A helical minibinder against a Dibbivirus tail assembly chaperone

The binder covers a broad, mostly helical surface of the tail assembly chaperone from Dibbivirus, largely hydrophobic with a charged patch at one end. The starting design has 89 residues in three helices: helix 1 lies along this surface, with helices 2 and 3 on its flanks. All structures and outcomes here are computed predictions, and none comes from an experiment.

Target: MNLHTFVIGEGETEKEYQMIQLDAFKANMYLLKLKGKIGKALSGGLDSEASNLMSLIDEKTIEEIIFPLMRDCALTCTSDKTKLDGKEGMNKIFTAETLDDFYLVAWEVVKFNFGPFISKMAKNLFGLELTEVSRLMKEKMKEVGKSGFATISTQNTGSGVQ

Starting design: MSVRAAIFRLVSNFFLLSIFLPGEDIDSGDILSSGITKERLKSIIKALKKEARSMYEELKKTSPPKEVEFFKEVYDVIMKAYDHGEKKL

Predicted complex (target, then binder):
């Protein structure tokens, strides 16, 4: 009942994950850590690197905030029967070609634990439902994958007709 | 940058900004988590819009038109949201 199940990836790279929502104390602790990290970077001004907020999520942030958050949620890739709570799990589940799926998983964890808070802000300021944006992102990323496969298949088969 | 990566980056920037800001009313001009003013927030939104436009222009040059259409569907939603936020601030 407290279990959240979700799927990330496309076709043969598709994998299922499960996690448990944080208790209130830990959720507040991680939310404050994330807000602090983002706020500190934004206070330093915006150059081209800071205008991509994802660039603020460096290796140290992953090790000190993201992995502990995933561990406390008991995040597991059920497809690989592997806990995603550190470098070992990350390296077992993802490759260089699917690395962006790791970040999609991280976003599901953030959304599940902090979604009501984030959704209220997105609705109030931006006039937008976070769940709709997340759904649209996943849908269009999937459609891009299909389009790329069809294009490559048509151009590169060559059939040897030369 | 692939179109798939560009879509992810576009939405993730929006989510990270949304995490930073409070879930409550912003009309007071008092942003709890950082002390950032409404004017500073408008500047951040403008920078994120500039980055999004830059990605769109680059993808139009480098990516198949059908894939660029999928990016644009997300882009239009996010840019409209940023416009709404700028007006409300």
């Amino acid at each position: 009942m407290n279990l959240h199940t979700f799927v990330i990836g496309e076709g043969e790279t598709e994998k299922e994950y499960q996690m448990i929502q944080l208790d209130a104390f830990k959720a507040n602790m991680y939310l404050l850590k994330l807000k602090g990290k983002i706020g500190k970077a934004l206070s330093g001004g915006l150059d081209s690197e800071a205008s991509n907020l994802m660039s603020l999520i460096d290796e140290k942030t992953i090790e000190e905030i993201i992995f502990p958050l995933m561990r406390d949620c008991a995040l597991t890739c059920t497809s690989d029967k592997t806990k995603l709570d550190g470098k070992e799990g990350m390296n077992k589940i993802f490759t260089a070609e699917t690395l962006d799926d790791f970040y999609l998983v991280a976003w599901e964890v953030v959304k599940f634990n902090f979604g009501p808070f984030i959704s209220k802000m997105a609705k109030n300021l931006f006039g937008l439902e976070l769940t709709e944006v997340s759904r649209l992102m996943k849908e269009k990323m999937k459609e891009v994958g299909k389009s790329g496969f069809a294009t490559i298949s048509t151009q590169n088969t060559g059939s040897g007709v030369q | 940058m692939s179109v798939r990566a560009a879509i992810f980056r576009l939405v993730s920037n929006f989510f990270l900004l949304s995490i930073f800001l409070p879930g409550e009313d912003i009309d007071s001009g008092d942003i709890l988590s950082s002390g950032i003013t409404k004017e500073r927030l408008k500047s951040i939104i403008k920078a994120l819009k500039k980055e999004a436009r830059s990605m769109y222009e680059e993808l139009k040059k480098t990516s198949p038109p059908k894939e660029v259409e999928f990016f644009k569907e997300v882009y239009d939603v996010i840019m409209k949201a940023y416009d709404h936020g700028e007006k409300k601030l």

Each step makes one or more edits to the binder, beginning from the best design so far, and is compared with that design.

The first step is P22A, and its predicted effect is positive. In the loop after helix 1, proline only grazes the target's K35 and M121, while alanine forms a backbone hydrogen bond to K35. Proline lacks a backbone NH and restricts the chain, so removing it may let the loop settle against the target. A22 is carried forward.

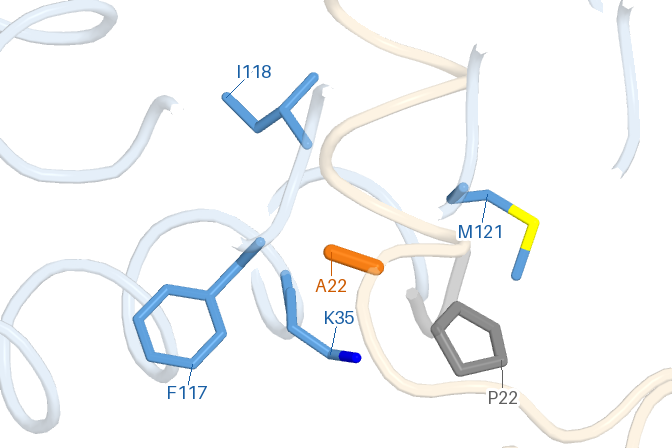
P22A near the target's K35, F117 and M121, with the old side chain gray, the new one orange and target residues blue. In every panel, a dashed line is a polar contact in that particular model; the text counts only contacts that most of the models share.

S12A/L48K/H84N ranks about level with the best design so far. In helix 1, A12 gives up serine's hydrogen bond to the target's W107. K48, in helix 2, gains contact with the target's L53, and N84, in helix 3, moves a hydrogen bond from the target's L125 backbone to that of F126. Gains and losses may cancel, and none of the edits is kept.

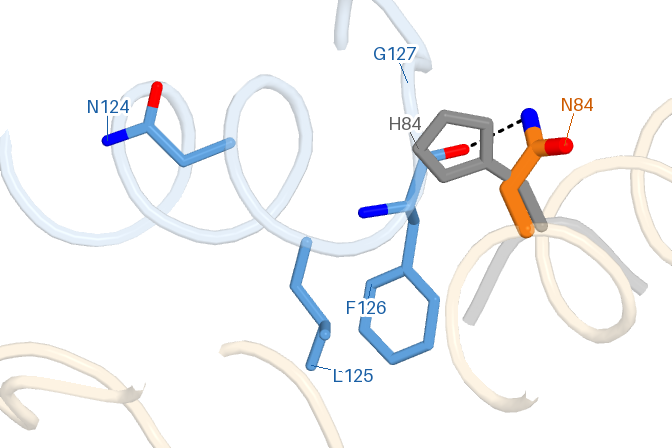
H84N beside the target's L125 and F126.

F20H leaves the ranking essentially unchanged. Near the end of helix 1, histidine keeps the backbone hydrogen bond to the target's K35 and still meets I38 and L42, losing G39. A smaller, more polar ring apparently serves here too. F20 stays.

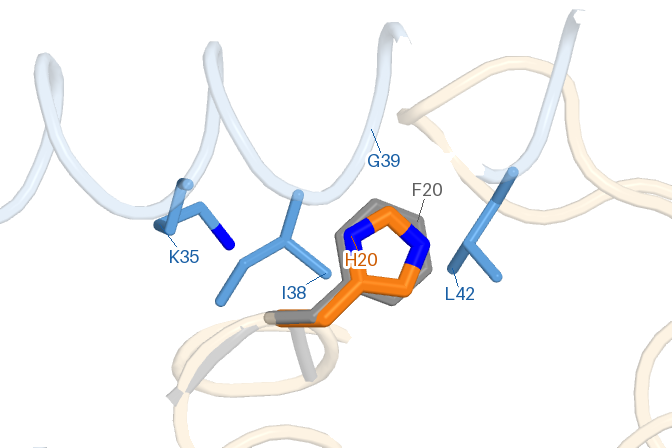
F20H with the target's K35, I38, G39 and L42.

With A81Q, the design ranks far worse. Alanine in helix 3 sits against the target's F126 and L128. Glutamine keeps these contacts and adds a hydrogen bond to the L128 backbone, but the binder's F14 and V77 both lose L128. The longer, polar side chain probably crowds a snug hydrophobic cluster, costing more than the bond returns. A81 is retained.

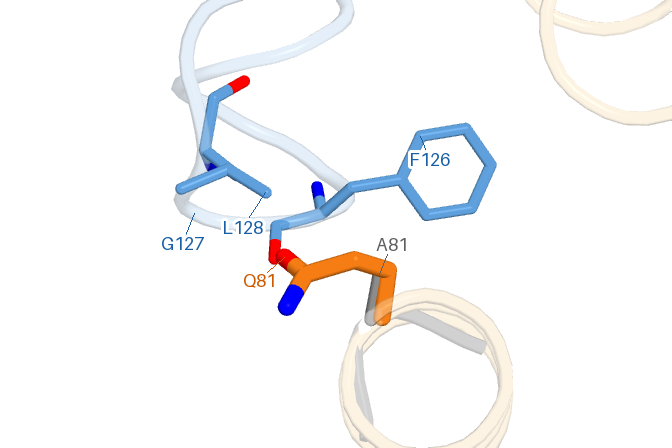
A81Q next to the target's F126 and L128.

S18V/I19M/H84N has a positive predicted effect. In helix 1, S18 hardly reaches the target, whereas valine nestles among its I118, M121, A122 and F126. M19 keeps the target's I38 and I118 and trades W107 for L31 and L34, while N84 again bonds to the F126 backbone. Better filling of a hydrophobic patch is a plausible explanation, though no edit is tested alone. All three are carried forward.

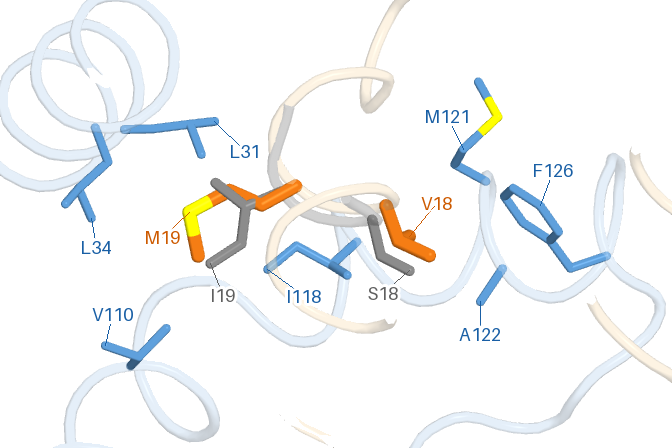
S18V and I19M among the target's L31, L34, I118, M121, A122 and F126.

The design carrying L16I/E73K/A81S ranks worse and is dropped. I16, in helix 1, keeps the target's I38 and L53 and adds M54. In helix 3, K73 replaces a salt bridge to the target's K140 with a close pair of like charges, and S81 puts a hydroxyl beside F126 and L128. Repulsion is a likely contributor, but the edits cannot be separated.

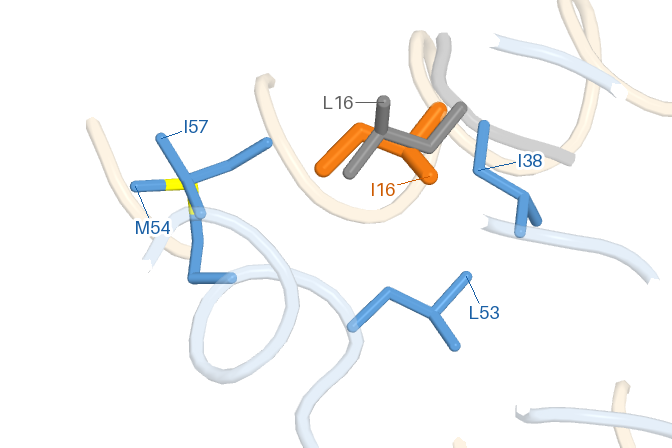
L16I with the target's I38, L53 and M54.

For L16A/F20D/G85A, the predicted effect is negative. A16 loses the target's L53, and D20 brings a charge against the hydrophobic I38 and L42. A85, at the end of helix 3, presses closer to the target's L125 and F126 than glycine does. Reduced hydrophobic cover along helix 1 may be responsible, though no single edit can be blamed. The set is discarded.

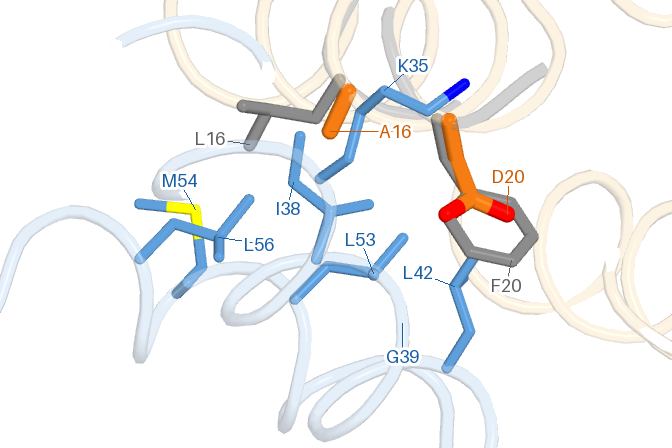
F20D and L16A near the target's I38, L42 and L53.

N84M makes no appreciable difference to the ranking. Methionine still lies against the target's F126 but gives up asparagine's hydrogen bond to its backbone, suggesting that this bond is dispensable. N84 remains.

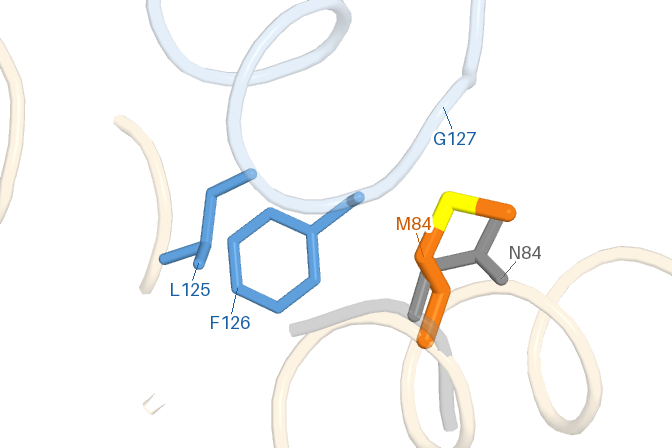
N84M beside the target's L125, F126 and G127.

The predicted effect of I45F is neutral. From helix 2, phenylalanine reaches the target's F126, which isoleucine only brushes. Several binder residues already surround that ring, so another may add little. The edit is not kept.

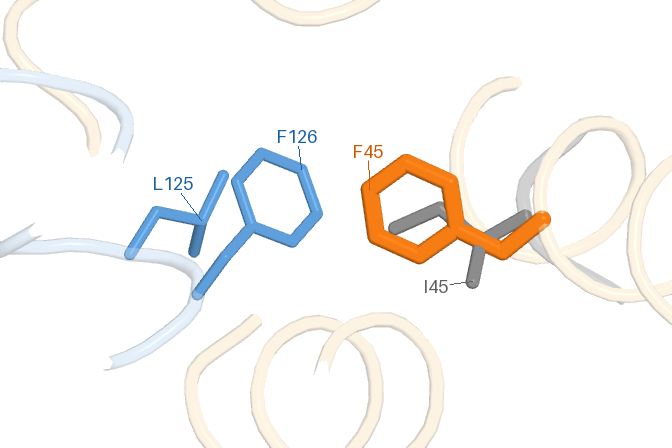
I45F with the target's L125 and F126.

L16D ranks about the same as the best design so far. Aspartate keeps the target's I38, exchanges L53 for M54 and hydrogen-bonds to the side chain and backbone of S55. Meanwhile the binder's N13 loses its bonds to the target's N52 and L53. One polar network seems to replace another, which may be why a charge is tolerated. L16 stays.

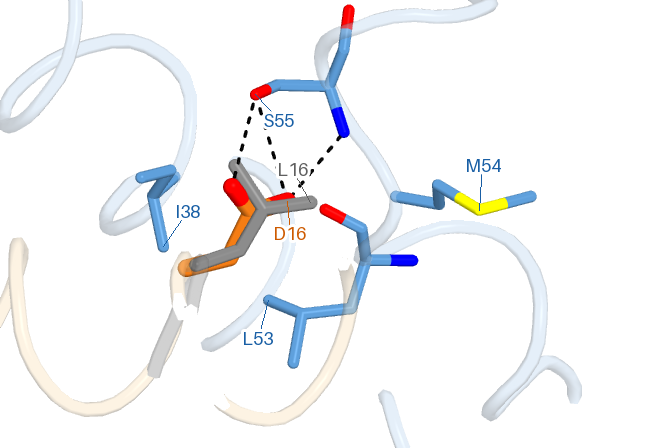
L16D among the target's I38, L53, M54 and S55.

R4V/I44F/F70R has a negative predicted effect. Near the start of helix 1, valine adds hydrophobic contacts but forfeits arginine's salt bridges to the target's D100 and D101. F44, in helix 2, meets the target's L42 as isoleucine does, and R70, in helix 3, gains a salt bridge to E143 and a hydrogen bond to S147. Leaving the acidic pair without R4 may outweigh these gains, although that edit is not isolated. None is adopted.

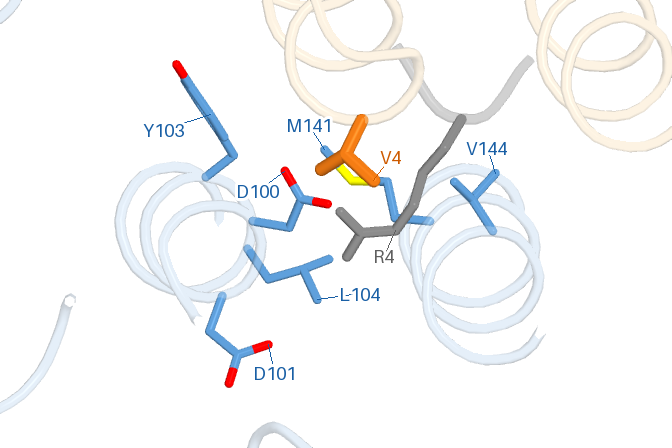
R4V facing the target's D100, D101, Y103 and M141.

After F8L, the design ranks better. This helix 1 residue keeps the target's M54, Y103 and M141 and picks up D100, while losing L104, W107 and M137. The binder's S12 regains its hydrogen bond to the target's W107, and R9 reaches M54. The smaller side chain may therefore let the helix seat more comfortably. L8 is carried forward.

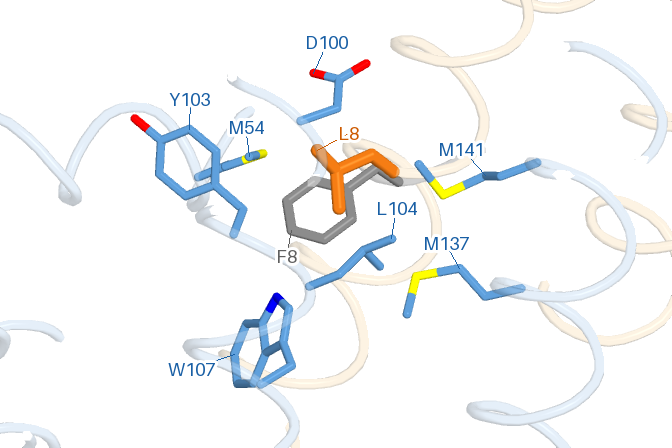
F8L among the target's M54, D100, Y103, W107 and M141.

N13Y/I44V/E67V ranks worse. In helix 1, asparagine hydrogen-bonds to the target's N52 and to the backbone of L53 and M54, whereas tyrosine merely rests against M54. V44 swaps the target's L46 for E49, and V67, in helix 3, loses a bond to the G148 backbone. The missing N13 network is a likely cause, though the companion edits could contribute. All three are dropped.

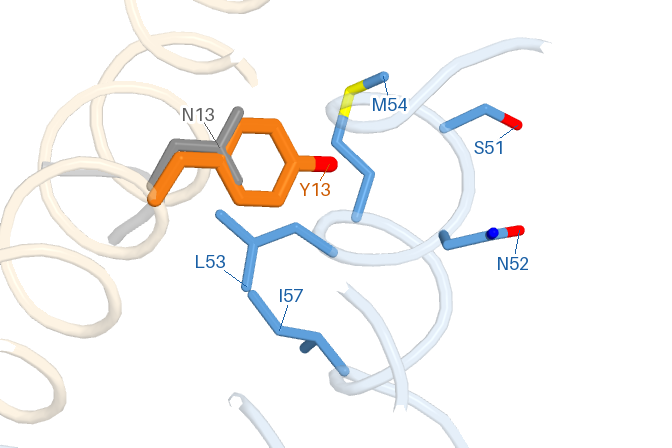
N13Y beside the target's N52, L53 and M54.

With L89V, the ranking holds steady. The shorter side chain at the binder's C-terminus all but loses the target's L125, so this peripheral contact seems to matter little. L89 stays.

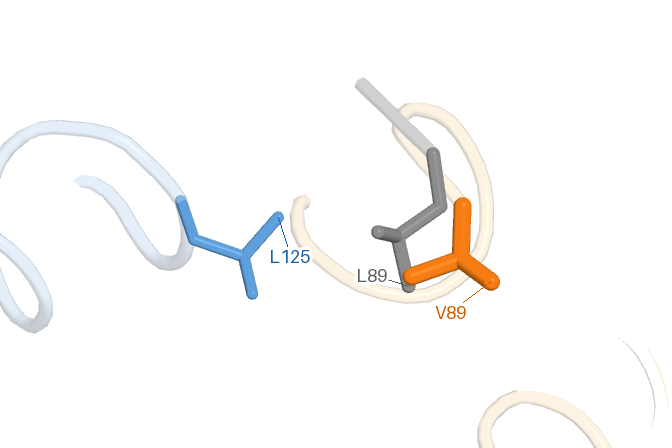
L89V near the target's L125.

E67N also has a neutral predicted effect. Asparagine stays against the target's V144 and hydrogen-bonds to S147 instead of the G148 backbone, apparently an even exchange. E67 is retained.

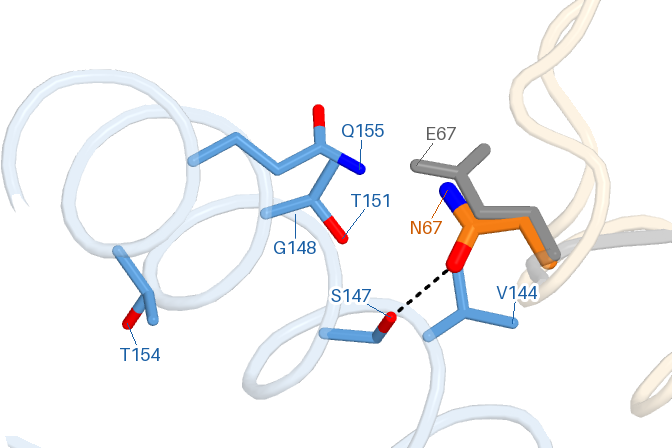
E67N with the target's V144, S147 and G148.

The predicted effect of I26L/E51D/G85V is negative. L26, in the loop after helix 1, loses the target's M121, and D51, in helix 2, loses the target's N52. V85 touches the target's L125 and F126 but lacks glycine's backbone bond to L125, and the binder's L89 loses L125 too. Valine may push the helix end away, but any of the three could account for the result. The edits are set aside.

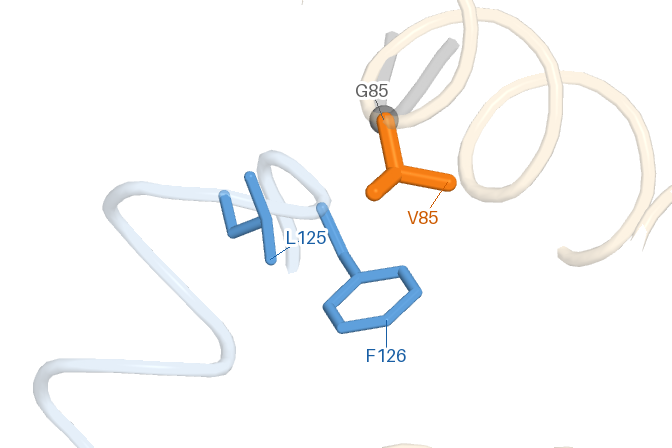
G85V against the target's L125 and F126.

L48R produces no clear change in rank. Arginine keeps leucine's contacts with the target's S51 and L53 and adds hydrogen bonds to the backbone of A50 and S51. Bonds to a loop that is probably exposed to water may gain little. L48 remains.

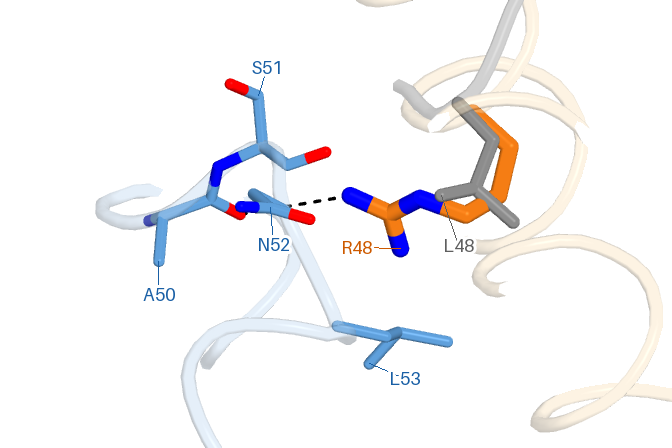
L48R alongside the target's A50, S51 and L53.

R40H ranks on a par with the best design so far. In helix 2, arginine bonds to the backbone of the target's L42 and touches L46, while histidine only skims L42. These contacts appear optional, and the edit is not kept.

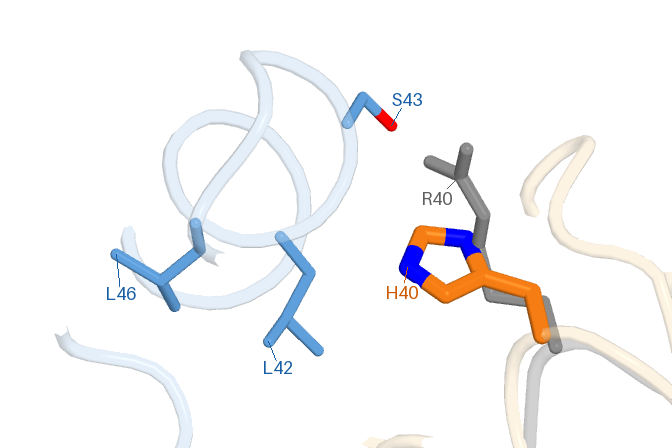
R40H near the target's L42 and L46.

The best design overall carries F8L/S18V/I19M/P22A/H84N. It ranks far better than the starting design, and its interface is predicted with confidence.

Final design: MSVRAAILRLVSNFFLLVMFLAGEDIDSGDILSSGITKERLKSIIKALKKEARSMYEELKKTSPPKEVEFFKEVYDVIMKAYDNGEKKL

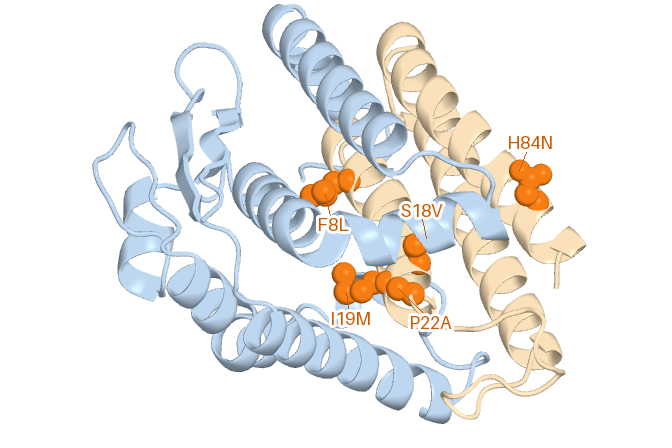
The final complex, with the target pale blue, the binder pale orange and side chains that differ from the start as orange spheres.

Against this target, the predictions favor a helix 1 with well-fitted hydrophobic side chains. Leucine is preferred to phenylalanine at binder position 8, beside the target's M54, Y103 and M141, and alanine to proline at 22, next to the target's K35. V18 and M19 cover the patch around the target's I118, though they are supported only jointly with N84. The binder's I7, V11, F14 and F15 line the same interface but are untested.

The predictions also favor keeping the binder's R4 opposite the target's D100 and D101, E73 opposite K140, N13 along the N52 to M54 stretch, and glycine at 85 beside L125. That evidence comes from combined edits and is less certain. Binder positions 16, 20, 40, 45, 48, 67, 84 and 89 each accept a substitution without gain, so extra contacts there need not help. The clearest thing to avoid is a long polar side chain at binder position 81, where the predictions favor a small alanine against the target's F126 and L128.